# A nanobody against a Roadblock/LAMTOR2 domain

A glutamate stood at the centre of this site, on a loop flanked by hydrophobic side chains and leading into a strand. The target was a Roadblock/LAMTOR2 domain-containing protein from Anaeromyxobacter, and the binder was a nanobody. All structures and binding effects described here were predicted by computation, and none was measured in a laboratory.

Target sequence: MGFREHLQEICRRCDGAVACTLMGMDGIEVDSHVEAEADVDLKSLLIEYSGLFRSAREASETHAAGGLAELSLSTDRILTVARVVNPEYFMVMALAPDGNFGKARYLLRVTAPRLRSEL

Starting nanobody: QVQLVETGGGLVQAGGSLRLSCATSGFTFKYYAMGWYRQAPGKERELVASISDRGSTDYADSVKGRFTISRDNAKNTISLEMNSLKPDDTAVYYCNIETGLFGSLHNWGQGTQVTVSS

Predicted complex (target, then binder):
């Protein structure tokens, strides 16, 4: 199963999923799957949120808080969760505001080791 | 820094063949889906062939059966074998990362010119 298929599976199994991406810490998107339309400019938003995730990881390391595992952002129109896969890669998932946020976090947590073994 | 270097273009007669190559650096090539794109004068750039990280391929209808994309993860390259070339295939050809949401990298190589004479 390739990276795109893993992202498709996460979205398929989560009510309210909008998209899921696999990102490099270098800012380069490895691959993604879009499950549904969103009312926001999702591409621009996830680029900015991926930057925030990288900044949070750096801050955590700089201040000896350990490695960043997860960051979530909730706004009125979109839910976002990002989860580290390994030191070089992370996932970002976007959901509708009424989406199953808890299942999204769970699916990212259990999928991360599977992607890690392939990265 | 990501670099994409296209080679192998040239002038050929209709019905001829060319093989394009793309050398890449600055990212872990084997993880990324890749594509060949082309842009004719006065037209928008279009995807003509893609290859996934696992080697699964897809083609635009206009080139299906004539073009073959391949990848070499040991050399960090992709190739495009172009057969039965037509004047309509005349364009500058580019390689890039091919993704679902973000599309491609904003930086492009210089491309390689393919000119097909009738």
């Amino acid at each position: 199963m390739g990276f795109r298929e893993h992202l498709q599976e996460i979205c398929r199994r989560c009510d309210g999923a909008v998209a899921c991406t696999l990102m490099g810490m270098d800012g380069i998107e490895v691959d993604s799957h879009v499950e549904a339309e969103a009312d926001v400019d999702l591409k621009s938003l996830l680029i900015e949120y991926s930057g925030l995730f990288r900044s949070a990881r750096e801050a955590s390391e700089t201040h000896a808080a350990g490695g960043l595992a997860e960051l979530s952002l909730s706004t009125d129109r979109i839910l976002t969760v990002a989860r580290v896969v390994n030191p070089e890669y992370f996932m970002v998932m976007a959901l509708a505001p009424d989406g199953n946020f808890g299942k999204a976090r769970y699916l990212l947590r259990v999928t991360a080791p599977r992607l890690r073994s392939e990265l | 820094q990501v670099q994409l270097v296209e080679t192998g273009g040239g002038l050929v007669q209709a019905g001829g063949s060319l093989r394009l190559s793309c050398a890449t650096s600055g990212f872990t090539f084997k993880y990324y889906a890749m594509g060949w794109y082309r842009q004719a004068p006065g037209k928008e750039r279009e995807l003509v062939a893609s290859i996934s990280d696992r080697g699964s391929t897809d083609y635009a209808d206009s080139v299906k059966g004539r073009f073959t994309i391949s990848r070499d993860n040991a050399k960090n390259t992709i190739s495009l074998e172009m057969n039965s070339l037509k004047p309509d295939d005349t364009a500058v050809y580019y390689c890039n990362i091919e993704t679902g949401l973000f599309g491609s990298l904003h930086n492009w190589g210089q491309g390689t010119q393919v000119t097909v004479s009738s």

Numbering runs sequentially along each chain, without an antibody scheme. The central glutamate was target Glu29, contacted by the binder's CDR1 and CDR3 loops, while CDR2 lay near the target's N-terminus. Each step mutated the parent, meaning the best design so far, and was judged against it.

## Around target Glu29

The first step, F102Y in CDR3, was predicted to be damaging. Binder Phe102 had rested among target Met23, Glu29, Lys43, Leu46 and Ile47, its backbone hydrogen-bonded to Glu29 and Lys43. The tyrosine variant could not be placed reliably, perhaps because its hydroxyl suited these largely nonpolar surroundings poorly.

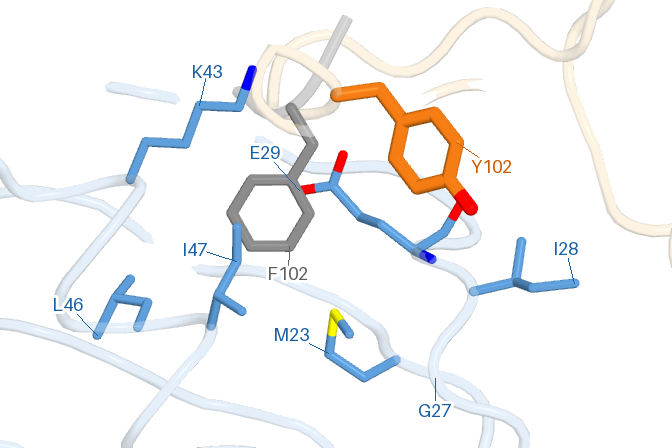
F102Y laid onto the parent's pose near target Met23, Leu46 and Ile47, with the old side chain gray, the new one orange and target residues blue. In every panel, a dashed line is a polar contact in that particular model; the text follows the consensus of the predictions, so the two can differ.

T28S/I97T/G103S was also predicted to be damaging, and its binding position was uncertain. Binder Thr28 in CDR1 had only grazed target Tyr89, while in CDR3 Ile97 brushed Ile28 and Glu29, and Gly103 brushed Glu29. Such light contacts neither explained the loss nor singled out a mutation.

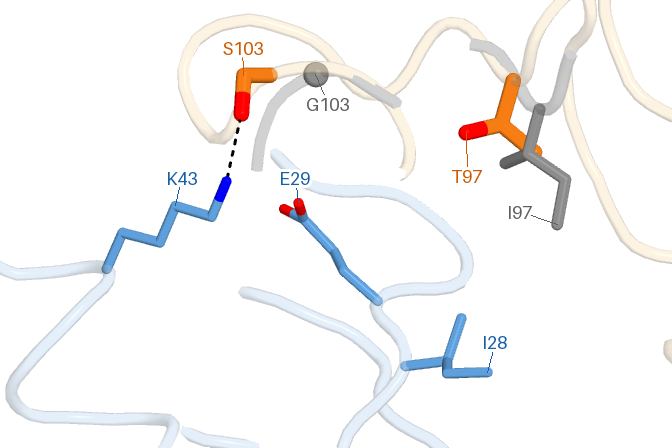
G103S and I97T beside target Ile28, Glu29 and Lys43.

For A33Y in CDR1, the prediction was damage. Binder Ala33 had lain lightly against target Arg4, Val30 and Asp31. No dependable complex emerged with tyrosine, which may have been too large for the space.

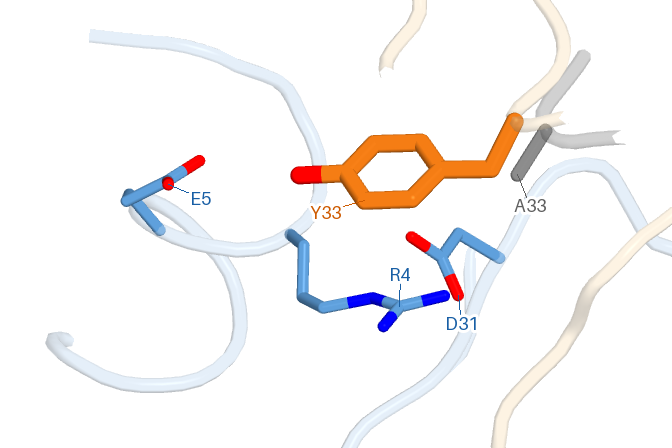
A33Y near target Arg4, Glu5 and Asp31.

F102E was predicted to be damaging, again without a trustworthy placement. It replaced the ring against target Met23, Leu46 and Ile47 with a negative charge, close to Glu29. Together with the tyrosine result, this suggested that the hollow disfavored polar groups.

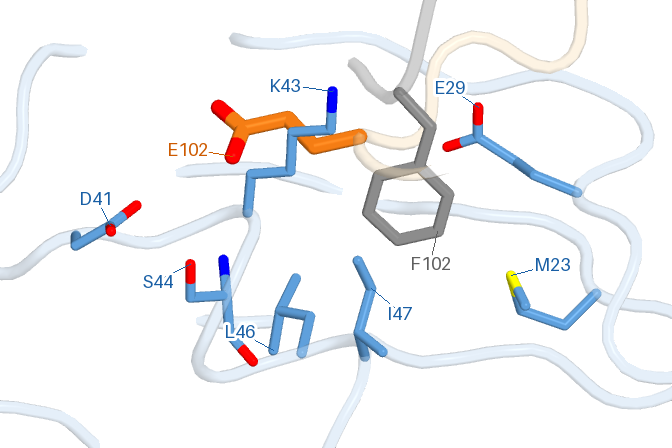
F102E laid onto the parent's pose among target Met23, Glu29, Lys43, Leu46 and Ile47.

## The CDR3 backbone and the flanking surfaces

R54V/G100L/L105F was predicted to be highly advantageous and became the parent. In CDR2, Val54 kept the contact with target Gly2 but gave up arginine's salt bridge to Glu118. In CDR3, Gly100 had hydrogen-bonded through its backbone to target Ser32, whereas Leu100 leaned against Ser32 and bonded to Glu29. Phe105 skimmed target Gly27, as leucine had skimmed Ile28.

The backbone bond of binder Leu101 also switched from Ser32 to Glu29, while Thr99 lost its bond to Glu29 and Phe102 its packing against Lys43. Reorganizing CDR3 around the glutamate may have helped, but no single mutation could be credited.

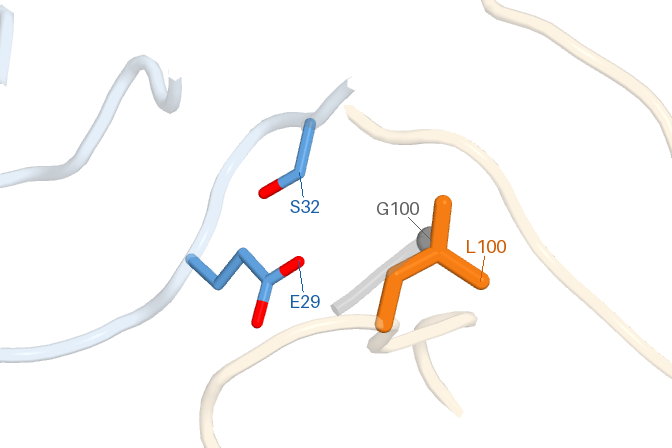
G100L beside target Glu29 and Ser32.

T28Y/Y32M/H106I was predicted to be severely damaging. Binder Tyr28 made fuller contact with target Tyr89, and Leu100 reached Arg4. However, Met32 in CDR1 kept only Ile28 and Val30 of the Ile28–Glu29–Val30 stretch that tyrosine had covered, and Ile106 in CDR3 lost histidine's contact with Ile28. The new contacts evidently did not compensate.

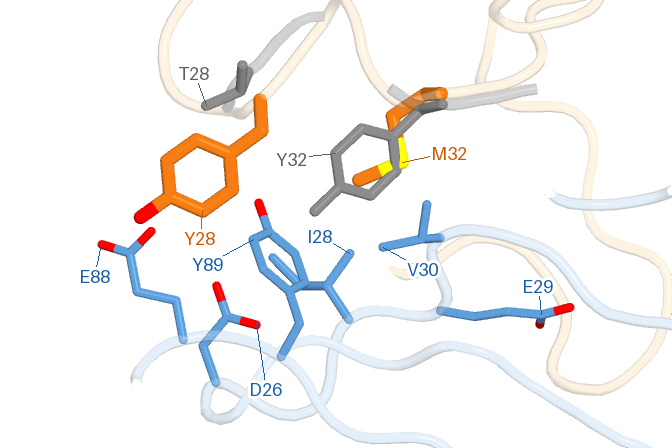
Y32M and T28Y near target Ile28, Glu29, Val30 and Tyr89.

Severe damage was predicted for V54E, whose orientation on the target was unresolved. Binder Val54 had touched target Gly2, and the earlier arginine had paired with Glu118. A negative charge here may have been repelled by that glutamate, a problem neither valine nor arginine would have faced.

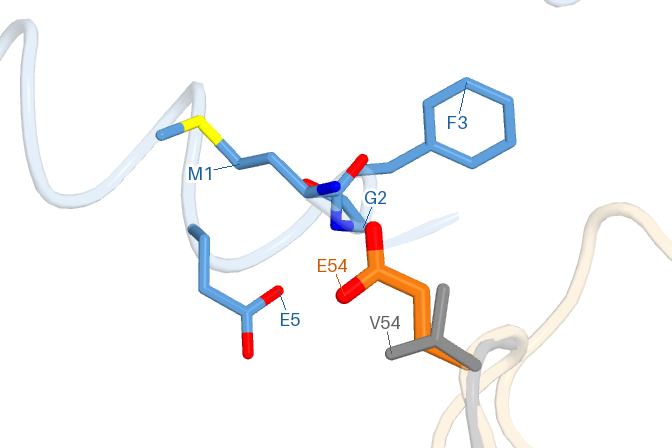
V54E laid onto the parent's pose near target Met1, Gly2, Phe3 and Glu5.

H106I alone was predicted to be tolerated, with no clear change, so the parent stayed. Isoleucine again made no lasting replacement for histidine's contact with target Ile28. That contact therefore seemed dispensable, pointing to the CDR1 mutations as the likelier trouble in the earlier combination.

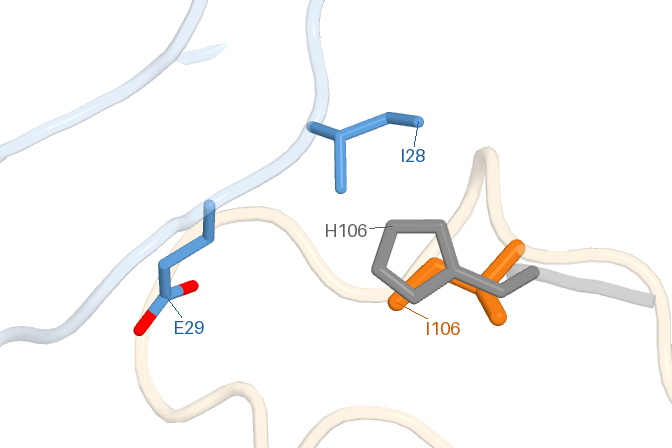
H106I near target Ile28 and Glu29.

L101G was predicted to be strongly advantageous and was carried forward. Binder Leu101 had touched target Thr21, Ser32 and Leu42, whereas glycine kept just the backbone bond to Glu29. Neighboring Phe102 traded Met23 and Ile47 for Ser32 and Val34, and Thr99 exchanged packing against Glu29 for a hydrogen bond to it. Removing the leucine probably gave the ring room, or the loop freedom, to settle against the target's strands.

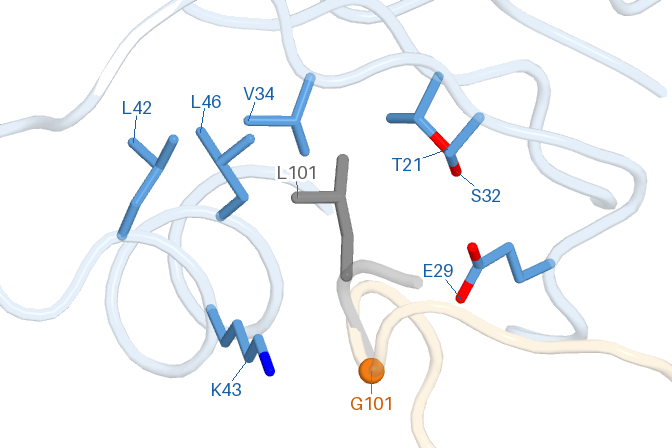
L101G with target Thr21, Glu29, Ser32, Val34 and Leu42.

Y32D/L100V/S104T was predicted to be very damaging, with no credible bound arrangement. Binder Tyr32 had covered target Ile28, Glu29 and Val30. Leu100 had rested against Ser32, with backbone bonds to Glu29 and Lys43, and Ser104 in CDR3 had hydrogen-bonded to the backbone of Gly27. An aspartate beside Glu29 was a plausible liability, though the branching of valine and threonine near the backbone might also have strained CDR3.

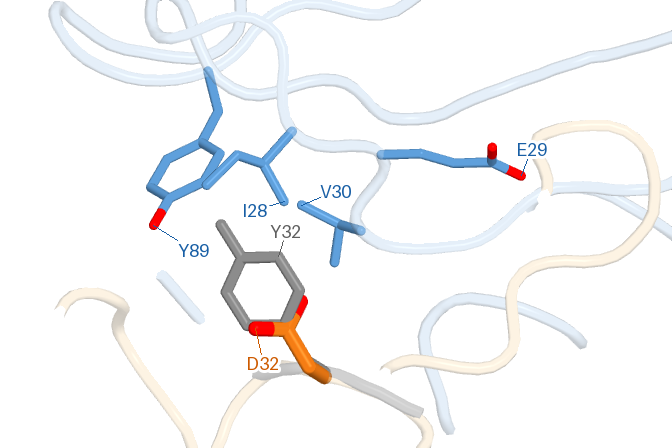
Y32D laid onto the parent's pose over target Ile28, Glu29, Val30 and Tyr89.

The reversion L100G was predicted to be heavily damaging. Glycine retained no stable contact where leucine had engaged target Glu29, Ser32 and Lys43, and the nanobody shifted. Binder Thr99 and Gly101 lost their bonds to Glu29, and Phe102 left Thr21. Leucine thus appeared to hold the loop in position, at least with a flexible glycine next door.

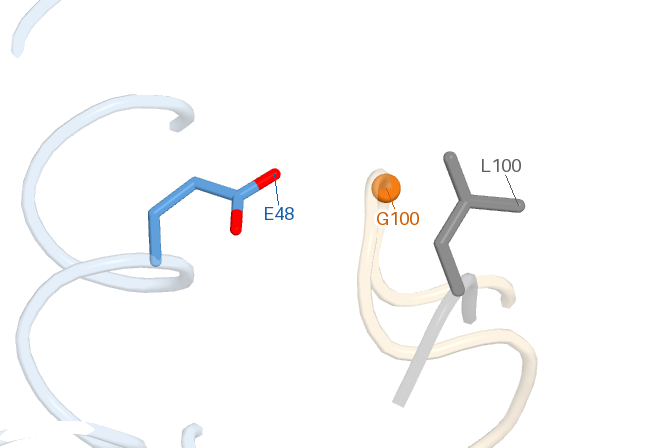
L100G near target Glu48, with the old binder laid onto the new pose.

## CDR1 and CDR2 near target Phe3, Arg4 and Tyr89

Y32N on its own was predicted to be severely damaging and left the binding mode in doubt. Asparagine lacked the broad ring that had spanned target Ile28, Glu29 and Val30. Since it was uncharged, the result suggested that losing this coverage was costly even without repulsion, consistent with the methionine and aspartate combinations.

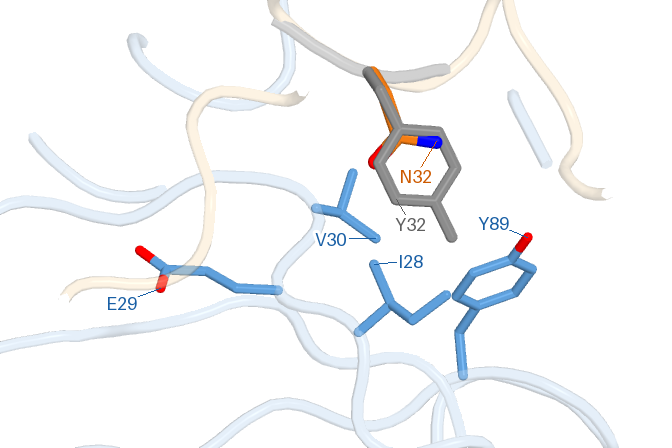
Y32N laid onto the parent's pose over target Ile28, Glu29, Val30 and Tyr89.

T28S was predicted to be tolerated, leaving the parent in place. Serine grazed target Tyr89 just as threonine had, so the missing methyl group seemed to matter little.

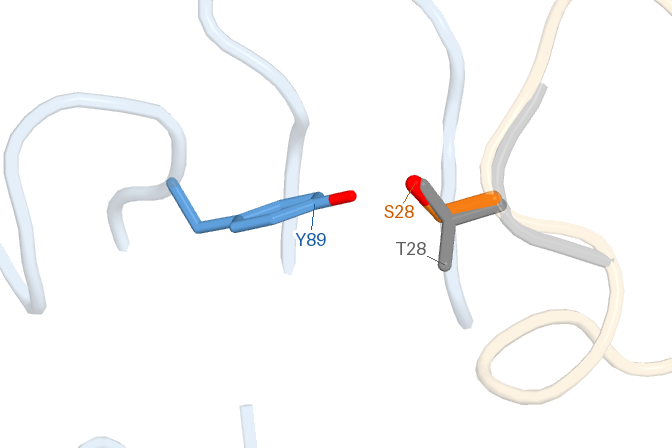
T28S beside target Tyr89.

With S52T in CDR2, the prediction was advantageous, and this variant became the parent. Serine had made no consistent contact, but threonine nestled against target Arg4, plausibly through its extra methyl group. Binder Ala33 also gained a backbone-to-backbone hydrogen bond with Val30, and Phe102 reached Ala19, suggesting a closer fit across the interface.

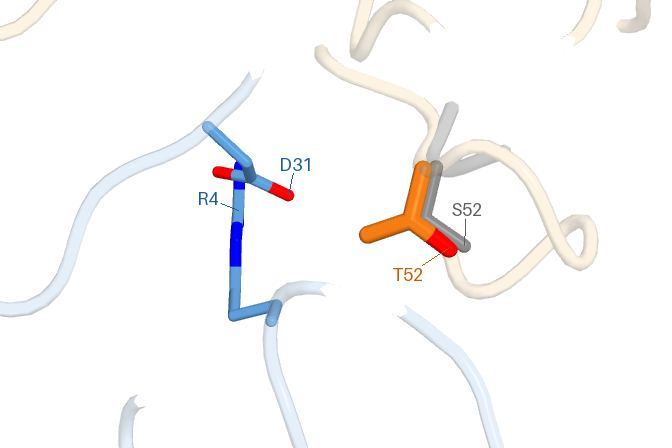
S52T near target Arg4 and Asp31.

Y31M in CDR1 was predicted to be damaging. Binder Tyr31 had lain against target Phe3, Tyr89 and Leu119. Methionine kept Phe3 and Leu119 but lost Tyr89, and binder Phe102 lost Ala19. A flexible chain apparently filled this aromatic patch less well than a ring.

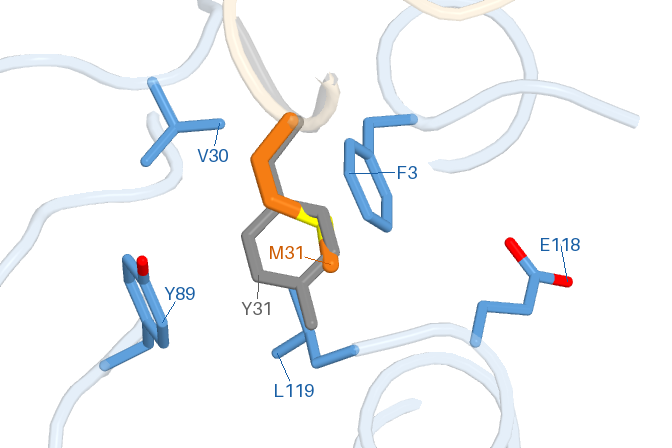
Y31M among target Phe3, Tyr89 and Leu119.

Y31F was predicted to be tolerated, without a clear gain, so tyrosine was retained. Phenylalanine preserved the contacts with target Phe3, Tyr89 and Leu119, implying that the ring mattered more than its hydroxyl.

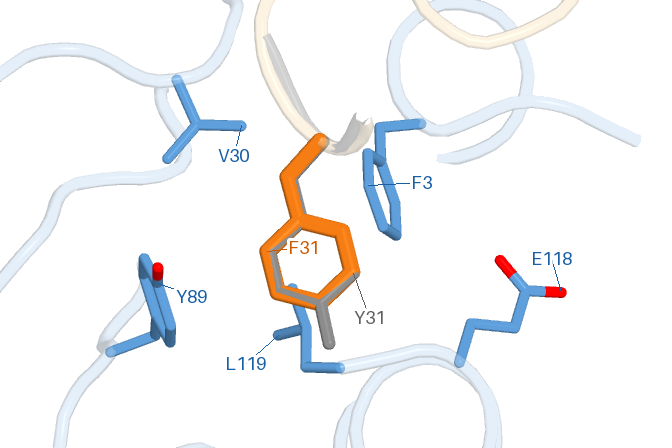
Y31F among target Phe3, Tyr89 and Leu119.

## The whole interface

The best design carried S52T/R54V/G100L/L101G/L105F. Its interface was modelled with confidence, and it was predicted to be highly advantageous relative to the start.

Final nanobody: QVQLVETGGGLVQAGGSLRLSCATSGFTFKYYAMGWYRQAPGKERELVASITDVGSTDYADSVKGRFTISRDNAKNTISLEMNSLKPDDTAVYYCNIETLGFGSFHNWGQGTQVTVSS

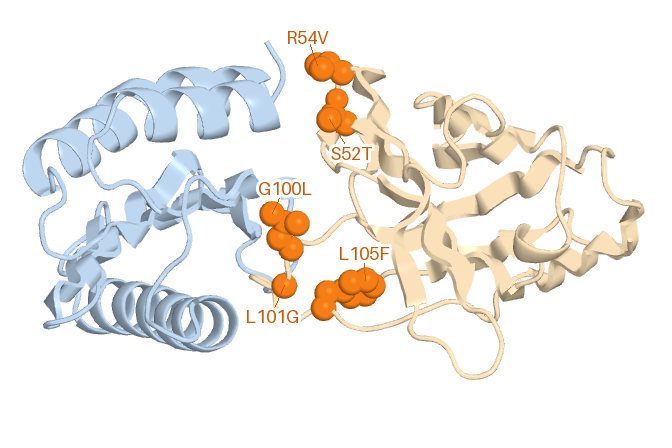
The final complex, with the target pale blue, the binder pale orange and side chains that differ from the start as orange spheres.

The predictions favored a CDR3 wrapped around target Glu29, hydrogen-bonding to it through Thr99 and the backbone of residues 100 to 103, with Ser104 bonded to Gly27. Within that loop they favored leucine at 100, glycine at 101 and phenylalanine at 102, whose ring lay among target Ala19, Thr21, Val34, Leu42 and Leu46.

Elsewhere they favored an aromatic ring at binder position 31 against Phe3, Tyr89 and Leu119, tyrosine at 32 over Ile28 to Val30, and threonine at 52 against Arg4. Binder Glu98 also formed a salt bridge with Arg4, though it was never varied. Positions 28 and 106 allowed some latitude. The predictions argued against polar groups at 102, a negative charge at 54, a bulky ring at 33, glycines at both 100 and 101, and giving up the rings at 31 or 32.